The binder covers a surface of an ABM domain-containing protein from Nocardia where a helical stretch lies beside a β-strand, with hydrophobic side chains between them and charged ones around the rim.

Target sequence: MTKKLYARMMKASCPIDTESMAKMLPVLQHETIPHAMSDKGVRQVFFFVDRQDNTVFSITMYDTEEDLHNAMREAKSEYRFESLAKLGCTALDAREFEVVAGAVAPDAPEVDFAKLIPIEKD

Starting minibinder, 71 residues: NKEEIEEAIKRLEKIMAIFFAAALNVSALEREAKRTGESEEIQEILKEILEYLQSTQEYLHKALRELKKLQ

The predicted pose of the binder on its target:
């Protein structure tokens, strides 16, 4: 039986200038992502910045549709995104997906996502 | 007074988080209504509610900016 994976997308309008990003990246690394990684059945969490549209996206992957729906309970979303809301982000969109195809390169080097973008100090 | 302003800021920040989460939830409901073939009227009402929630978040940001200037 083929196992399906599921994904949730969140999209928000956010300030993304250098100063705003310096405040947002620690929040993502130390609050938002760790909270999302505590979800039952979570596999991966990514946050993306679209500088052309001043938006932030997140994609969170789950083992099952039930795990995705349990993670979307209102109280969890309120807590998870409180700091982003305080930094000036406005929620625009949320979507759910079935994951139907994908691959990881067999020789891809391992990335330490906690050190992906260093935080510059003023 | 400064203590009252600080408390108002904290309360509005909590309200902002509630509206942020509500907007995500309404967005998800609008997508589900489209997927399940709910009436165009229901889909349009949900789109309007989402727009209202987004506008409210913008007003909350404006209010917070003004209160923070008083500190």
């Amino acid at each position: 039986m083929t196992k399906k994976l599921y994904a949730r997308m969140m999209k928000a309008s956010c300030p993304i200038d250098t100063e705003s990003m310096a405040k947002m990246l620690p929040v993502l690394q130390h609050e938002t992502i760790p909270h999302a990684m505590s979800d039952k059945g979570v596999r991966q969490v990514f946050f993306f910045v679209d500088r052309q549209d001043n938006t932030v996206f997140s994609i969170t992957m789950y083992d099952t549709e039930e795990d995705l729906h349990n993670a979307m309970r209102e109280a969890k979303s309120e807590y998870r995104f409180e700091s982003l809301a305080k930094l000036g982000c406005t929620a625009l969109d949320a979507r759910e997906f079935e994951v139907v195809a994908g691959a990881v390169a067999p020789d891809a080097p391992e990335v330490d996502f906690a050190k992906l973008i260093p935080i510059e100090k003023d | 007074n400064k203590e009252e302003i600080e408390e108002a800021i904290k309360r509005l920040e909590k309200i902002m988080a509630i509206f942020f989460a509500a907007a995500l939830n309404v967005s998800a409901l609008e997508r589900e209504a489209k997927r399940t073939g709910e009436s165009e009227e229901i889909q349009e009402i949900l789109k309007e509610i989402l727009e209202y929630l987004q506008s409210t978040q913008e007003y909350l940001h404006k209010a917070l900016r003004e209160l923070k200037k008083l500190q």

All structures and binding effects described here are computed, and none is measured in the laboratory.

At the start, binder helix 1 sets F20 and L24 against target F81 and A91, while helix 2 follows target G88 to L92. Each trial mutates the working design, the best binder so far.

Trial 1 is A21K+H61N+L64H. Binder A21 rests on target S77 and E78, H61 hydrogen-bonds to target G88, C89 and T90, and L64 has no lasting contact. With these mutations, the binder is predicted to bind better, and all three are kept. K21 hydrogen-bonds to target S77 and the E74 backbone, N61 retains the G88 and T90 bonds, and H64 meets target K86. Lysine's reach may help, though its effect is not isolated.

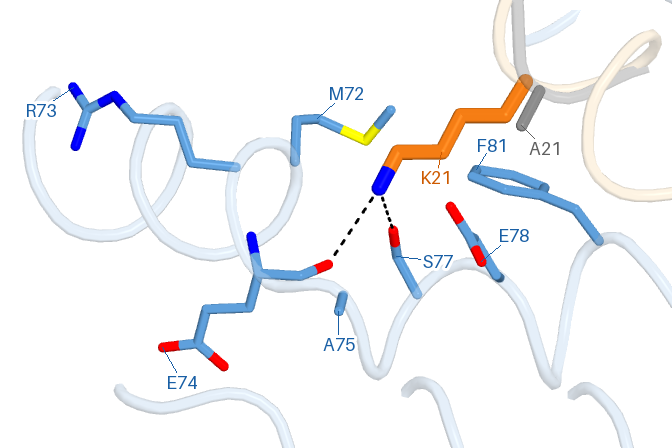
A21K near target E74, S77 and F81, with the old side chain gray, the new one orange and target residues blue. Dashes in these pictures mark polar contacts in a single prediction; the description keeps to bonds found in a majority of the models.

Trial 2 is A17E+A23G+L50F. Binder A17 lies against target E82, while A23 and L50 graze target A91 and L92. Checked in silico, this looks like a downgrade. F50 settles against target L92, but E17 puts a negative charge beside target E82. Repulsion is a likely cause, and glycine may also loosen the helix.

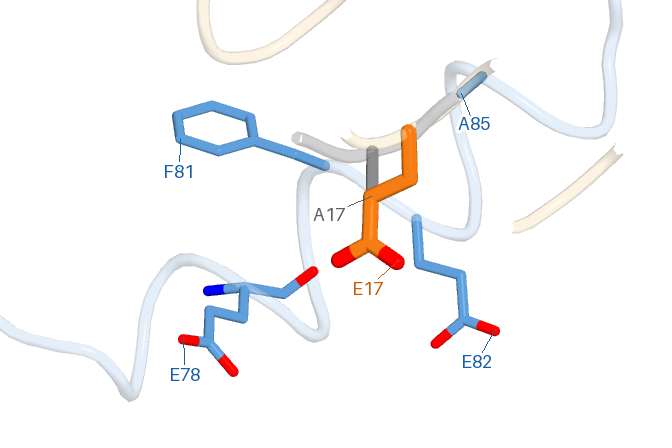
A17E beside target F81, E82 and A85.

Trial 3 is R31H. Binder R31 forms a salt bridge with target D93 but also lies against the positive R95. In simulations of the complex, the variant is predicted to bind more favorably than the working design, and it takes that design's place. H31 hydrogen-bonds to D93 and still touches R95. A mostly neutral histidine probably serves the acid without repelling the arginine.

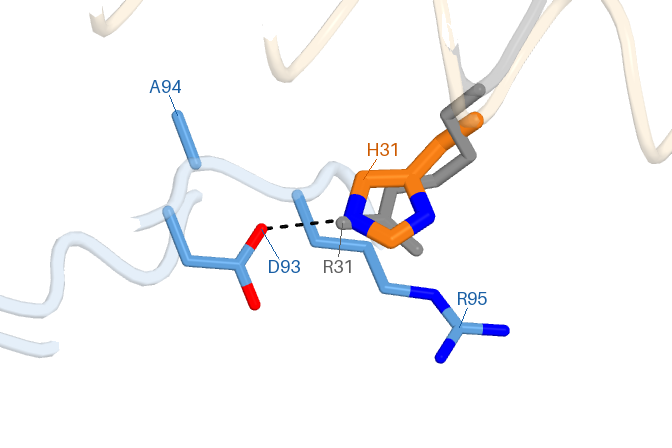
R31H beside target D93, A94 and R95.

Trial 4 is K21Q+L50D+E58D. Binder K21 hydrogen-bonds to target S77 and the M72 and E74 backbone, while L50 and E58 skim target L92 and T90. Versus the working design, predicted binding is worse. D58 gains a hydrogen bond to T90, but Q21 keeps only the bond to S77. The lost backbone bonds may be the cost.

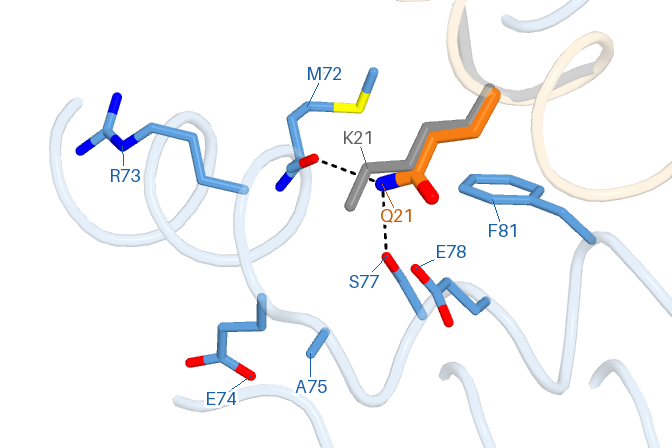
K21Q near target M72, E74 and S77.

Trial 5 is E44N, at a helix 2 position with no persistent target contact. If it is made, the binder is expected to bind about equally well, so E44 stays. N44 finds no partner either, which probably explains the indifference.

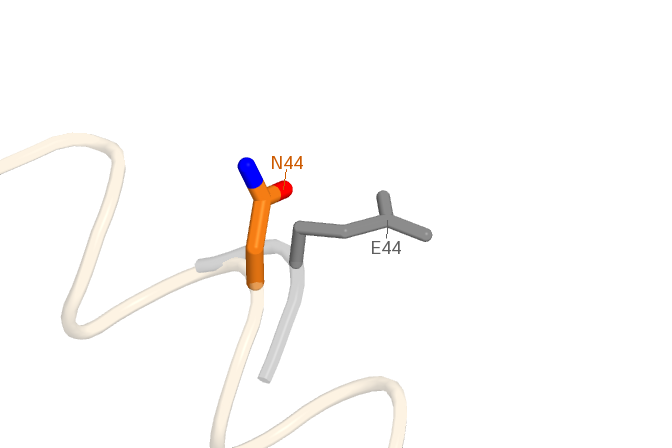
E44N, with no target residue close enough to draw.

Trial 6 is L24I+H31R. Binder L24 nestles among target M10, M72, F81, A91 and A94, and H31 bonds to target D93. In silico, this looks like a large downgrade. I24 misses M72, R31 makes no bond to D93, and binder K21 loses its backbone bonds. Reversing trial 3 probably hurts, and β-branched isoleucine may fit the pocket less well.

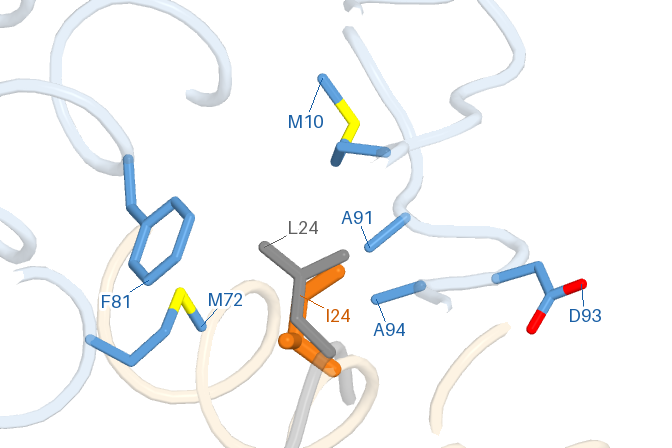
L24I among target M10, M72, F81 and A91.

Trial 7 is S27A. Binder S27 hydrogen-bonds to target D93 and the A94 backbone. The modelled variant binds about as favorably as the working design and is not adopted. A27 still touches D93 without either bond, suggesting that the bonds add little or that alanine's helix preference compensates.

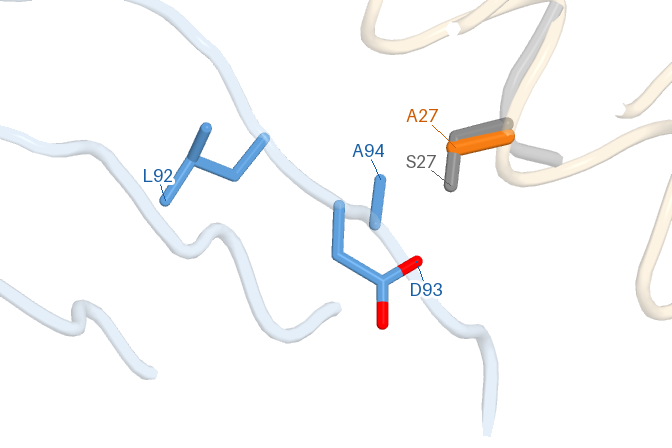
S27A beside target L92, D93 and A94.

Trial 8 is A17G+I18K. Binder A17 contacts target E82, and I18 only brushes target E78. Against the working design, the pair is predicted to bind better and is carried forward. K18 forms a salt bridge with E78, while G17 makes only light contact with the target helix. The charge pair plausibly helps, though extra room at position 17 may too.

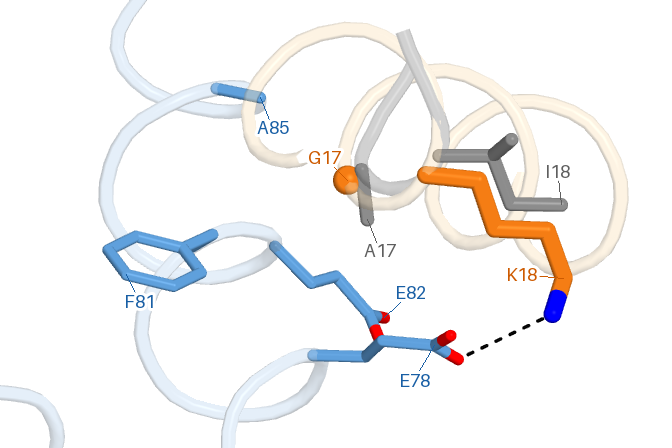
A17G+I18K facing target E78, F81, E82 and A85.

Trial 9 is F19V+N25K+A28E. Binder F19 has no stable contact, and N25 and A28 just reach target M72 and A94. With these mutations, modelled binding improves, and all three join the working design. K25 lies along M72, E28 forms a salt bridge with target R8 despite nearby target E96, and V19 stays off the interface. The added contacts at 25 and 28 are the likeliest explanation.

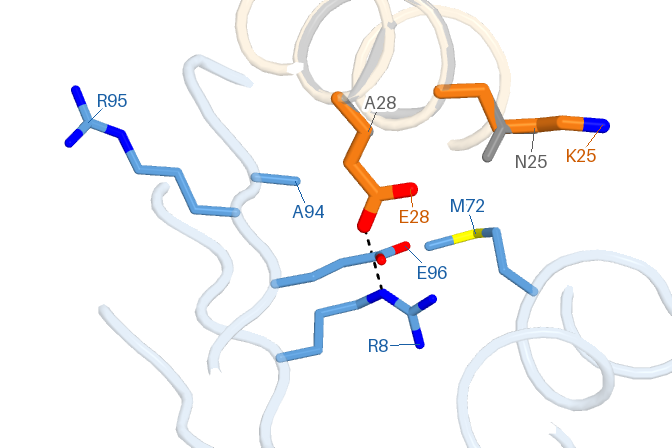
N25K+A28E near target R8, M72 and E96.

Trial 10 is H64Y, where the binder's histidine leans on target K86. Checked computationally, it looks like a wash, and H64 stays. Tyrosine makes the same contact, so either ring seems to serve, although binder N61 loses its bond to target T90.

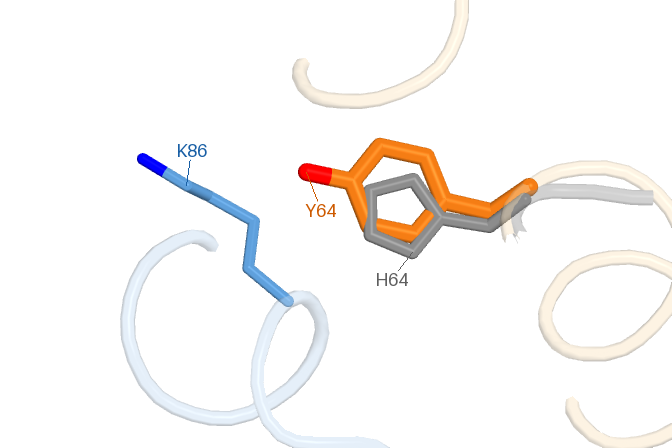
H64Y beside target K86.

Trial 11 is K14V+E28I+Q54M. Binder K14 grazes target E82, E28 pairs with target R8, and Q54 bonds to the target L92 backbone. In simulations, the variant is predicted to bind about as well as the working design, which stands. The salt bridge and backbone bond disappear, while I28 still touches target A94 and E96. Relief of repulsion from E96 may offset the losses.

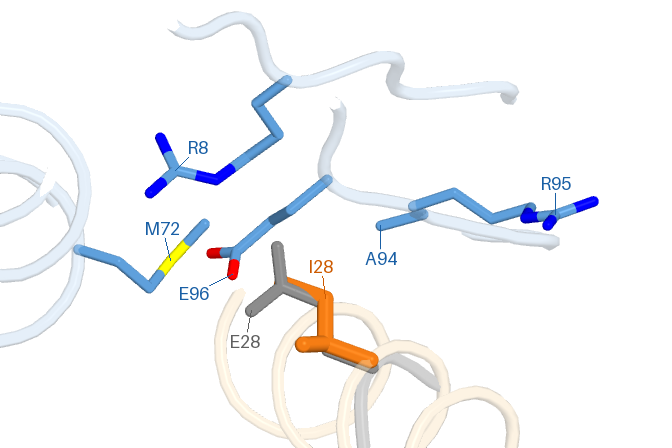
E28I near target R8, A94 and E96.

Trial 12 is K21Q+S27G. Binder K21 bonds to target M72, E74 and S77, and S27 to target D93 and A94. Relative to the working design, computed binding is worse. Q21 again lacks the backbone bonds, and G27 hardly reaches the strand. Together with trial 4, this suggests that lysine matters at 21, although neither trial changes it alone.

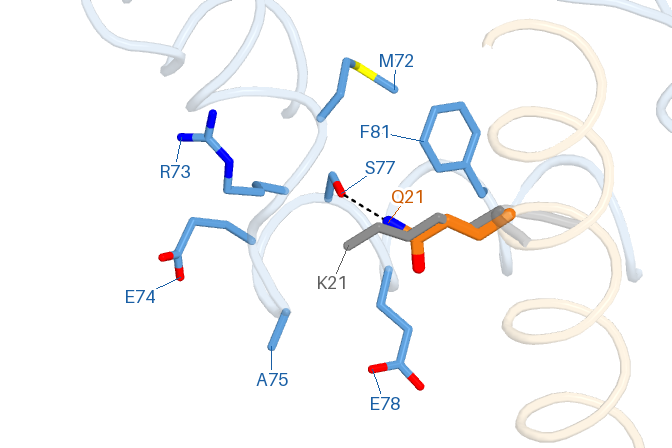
K21Q near target M72, E74, S77 and F81.

Trial 13 is K25D+E28M+T56I. Binder K25 rests on target M72, E28 pairs with target R8, and T56 is off the interface. If these are made, the binder is predicted to bind worse. M28 reaches M72 but forfeits the salt bridge, D25 largely loses M72, and I56 finds no partner. Since trial 11 tolerates losing that bridge, the short, helix-weakening aspartate is a reasonable suspect.

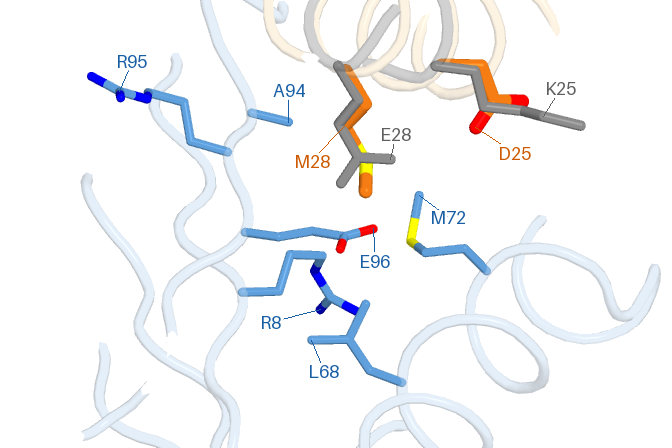
K25D+E28M near target R8, M72 and A94.

Trial 14 is H31M. Binder H31 bonds to target D93 and lies against target R95. Tested in silico, this looks like a downgrade. Methionine keeps the R95 contact but cannot donate the hydrogen bond, which points to that bond as useful.

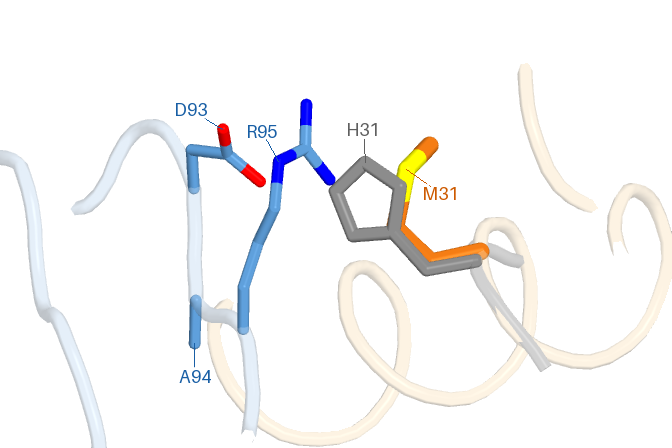
H31M beside target D93 and R95.

Trial 15 is H31T+Q54A, replacing the binder side chains that bond to target D93 and the L92 backbone. In the simulated complex, the variant is predicted to bind less favorably than the working design. T31 touches only target R95, and A54 leaves the interface. Threonine is probably too short to reach D93, and the loss at 54 may contribute.

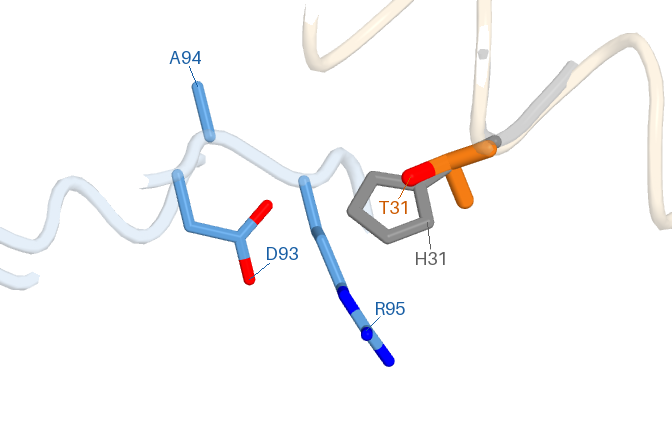
H31T beside target D93 and R95.

Trial 16 is K18H+E28W. Binder K18 and E28 form salt bridges with target E78 and R8. Versus the working design, the pair is predicted to bind worse. H18 hydrogen-bonds to E78 and W28 to target E96, but these bonds apparently do not make up for the charge pairs.

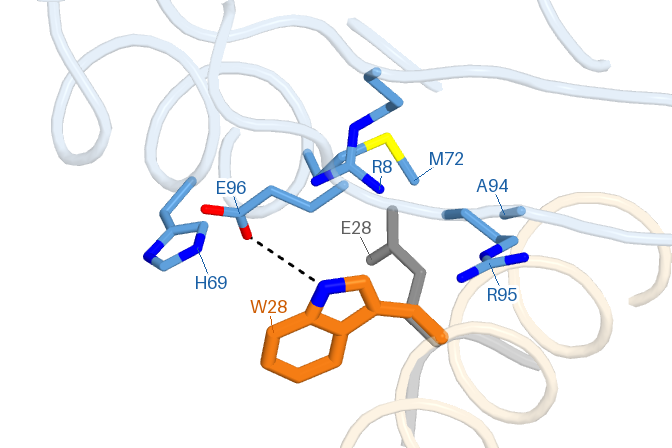
E28W near target R8, M72 and E96.

Trial 17 is E13R+G17L+K25A. Binder E13 touches target E82 and K86, G17 skims the target helix, and K25 contacts target M72. With these mutations, the binder is expected to bind far worse. R13 brings like charge to K86, L17 presses on target F81 and E82, and A25 loses M72. Binder K18 also loses its salt bridge, so leucine's bulk may be shifting the helix.

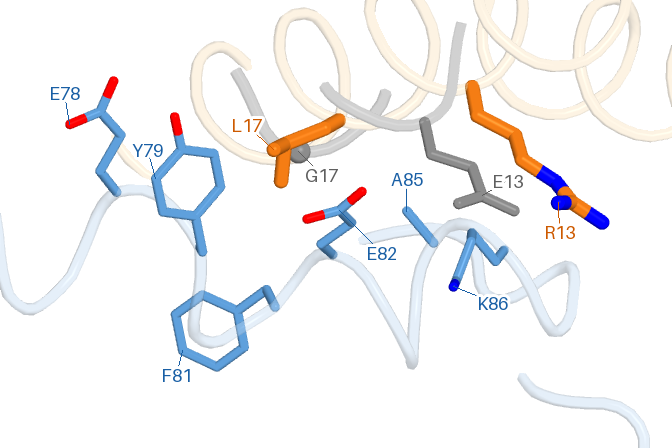
E13R+G17L facing target F81, E82 and K86.

Trial 18 is K25F+E28G+Q57F. Binder K25 lies on target M72, E28 pairs with target R8, and Q57 bonds to the target A91 backbone. In silico, this looks like a large downgrade. F25 and G28 scarcely meet the target, while F57 rests on target A85, C89 and T90 without the bond. Binder Q54 and N61 lose their bonds to target L92 and G88, suggesting that the ring disturbs helix 2, though the blame cannot be divided.

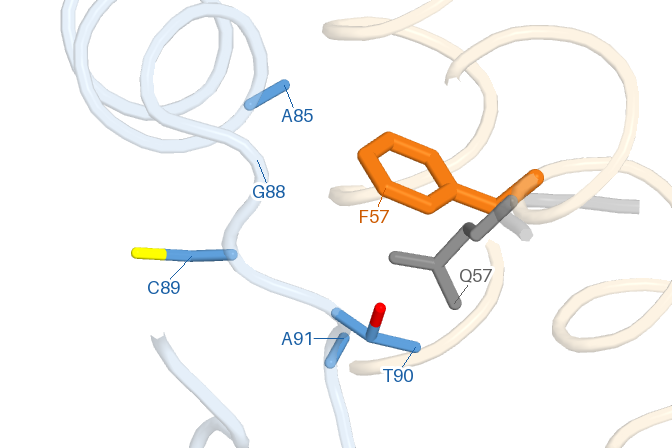
Q57F near target A85, C89, T90 and A91.

The best design overall is that of trial 9, carrying A17G+I18K+F19V+A21K+N25K+A28E+R31H+H61N+L64H. It is predicted to bind far better than the start, with a confidently modelled interface.

Final sequence: NKEEIEEAIKRLEKIMGKVFKAALKVSELEHEAKRTGESEEIQEILKEILEYLQSTQEYLNKAHRELKKLQ

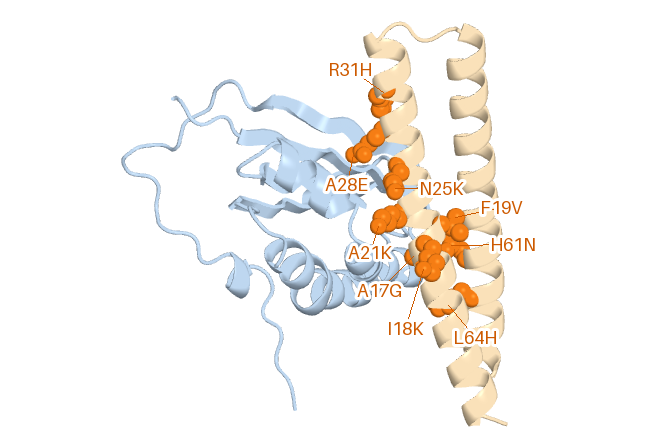
The final complex, with the target pale blue, the binder pale orange and side chains that differ from the start as orange spheres.

For this target, the predictions favor a hydrophobic center of binder F20 (never varied) and L24, set against target M10, F81 and A91. Around it, they favor lysines at binder 18, 21 and 25, reaching target E78, the backbone around E74, and M72. They also favor a small residue at binder 17 and histidine at 31 for target D93, the only gain shown by a lone mutation. Binder E28 suits target R8 but appears replaceable, and the amides of binder Q54, Q57 and N61 bond to exposed target backbone. Alanine at binder 27, asparagine at 44 and tyrosine at 64 are tolerated.

The predictions disfavor arginine or methionine at binder 31. On the weaker evidence of combined mutations, they also disfavor arginine at 13, bulk or negative charge at 17, glutamine at 21, isoleucine at 24, loss of lysine at 25, threonine at 31 and phenylalanine at 57.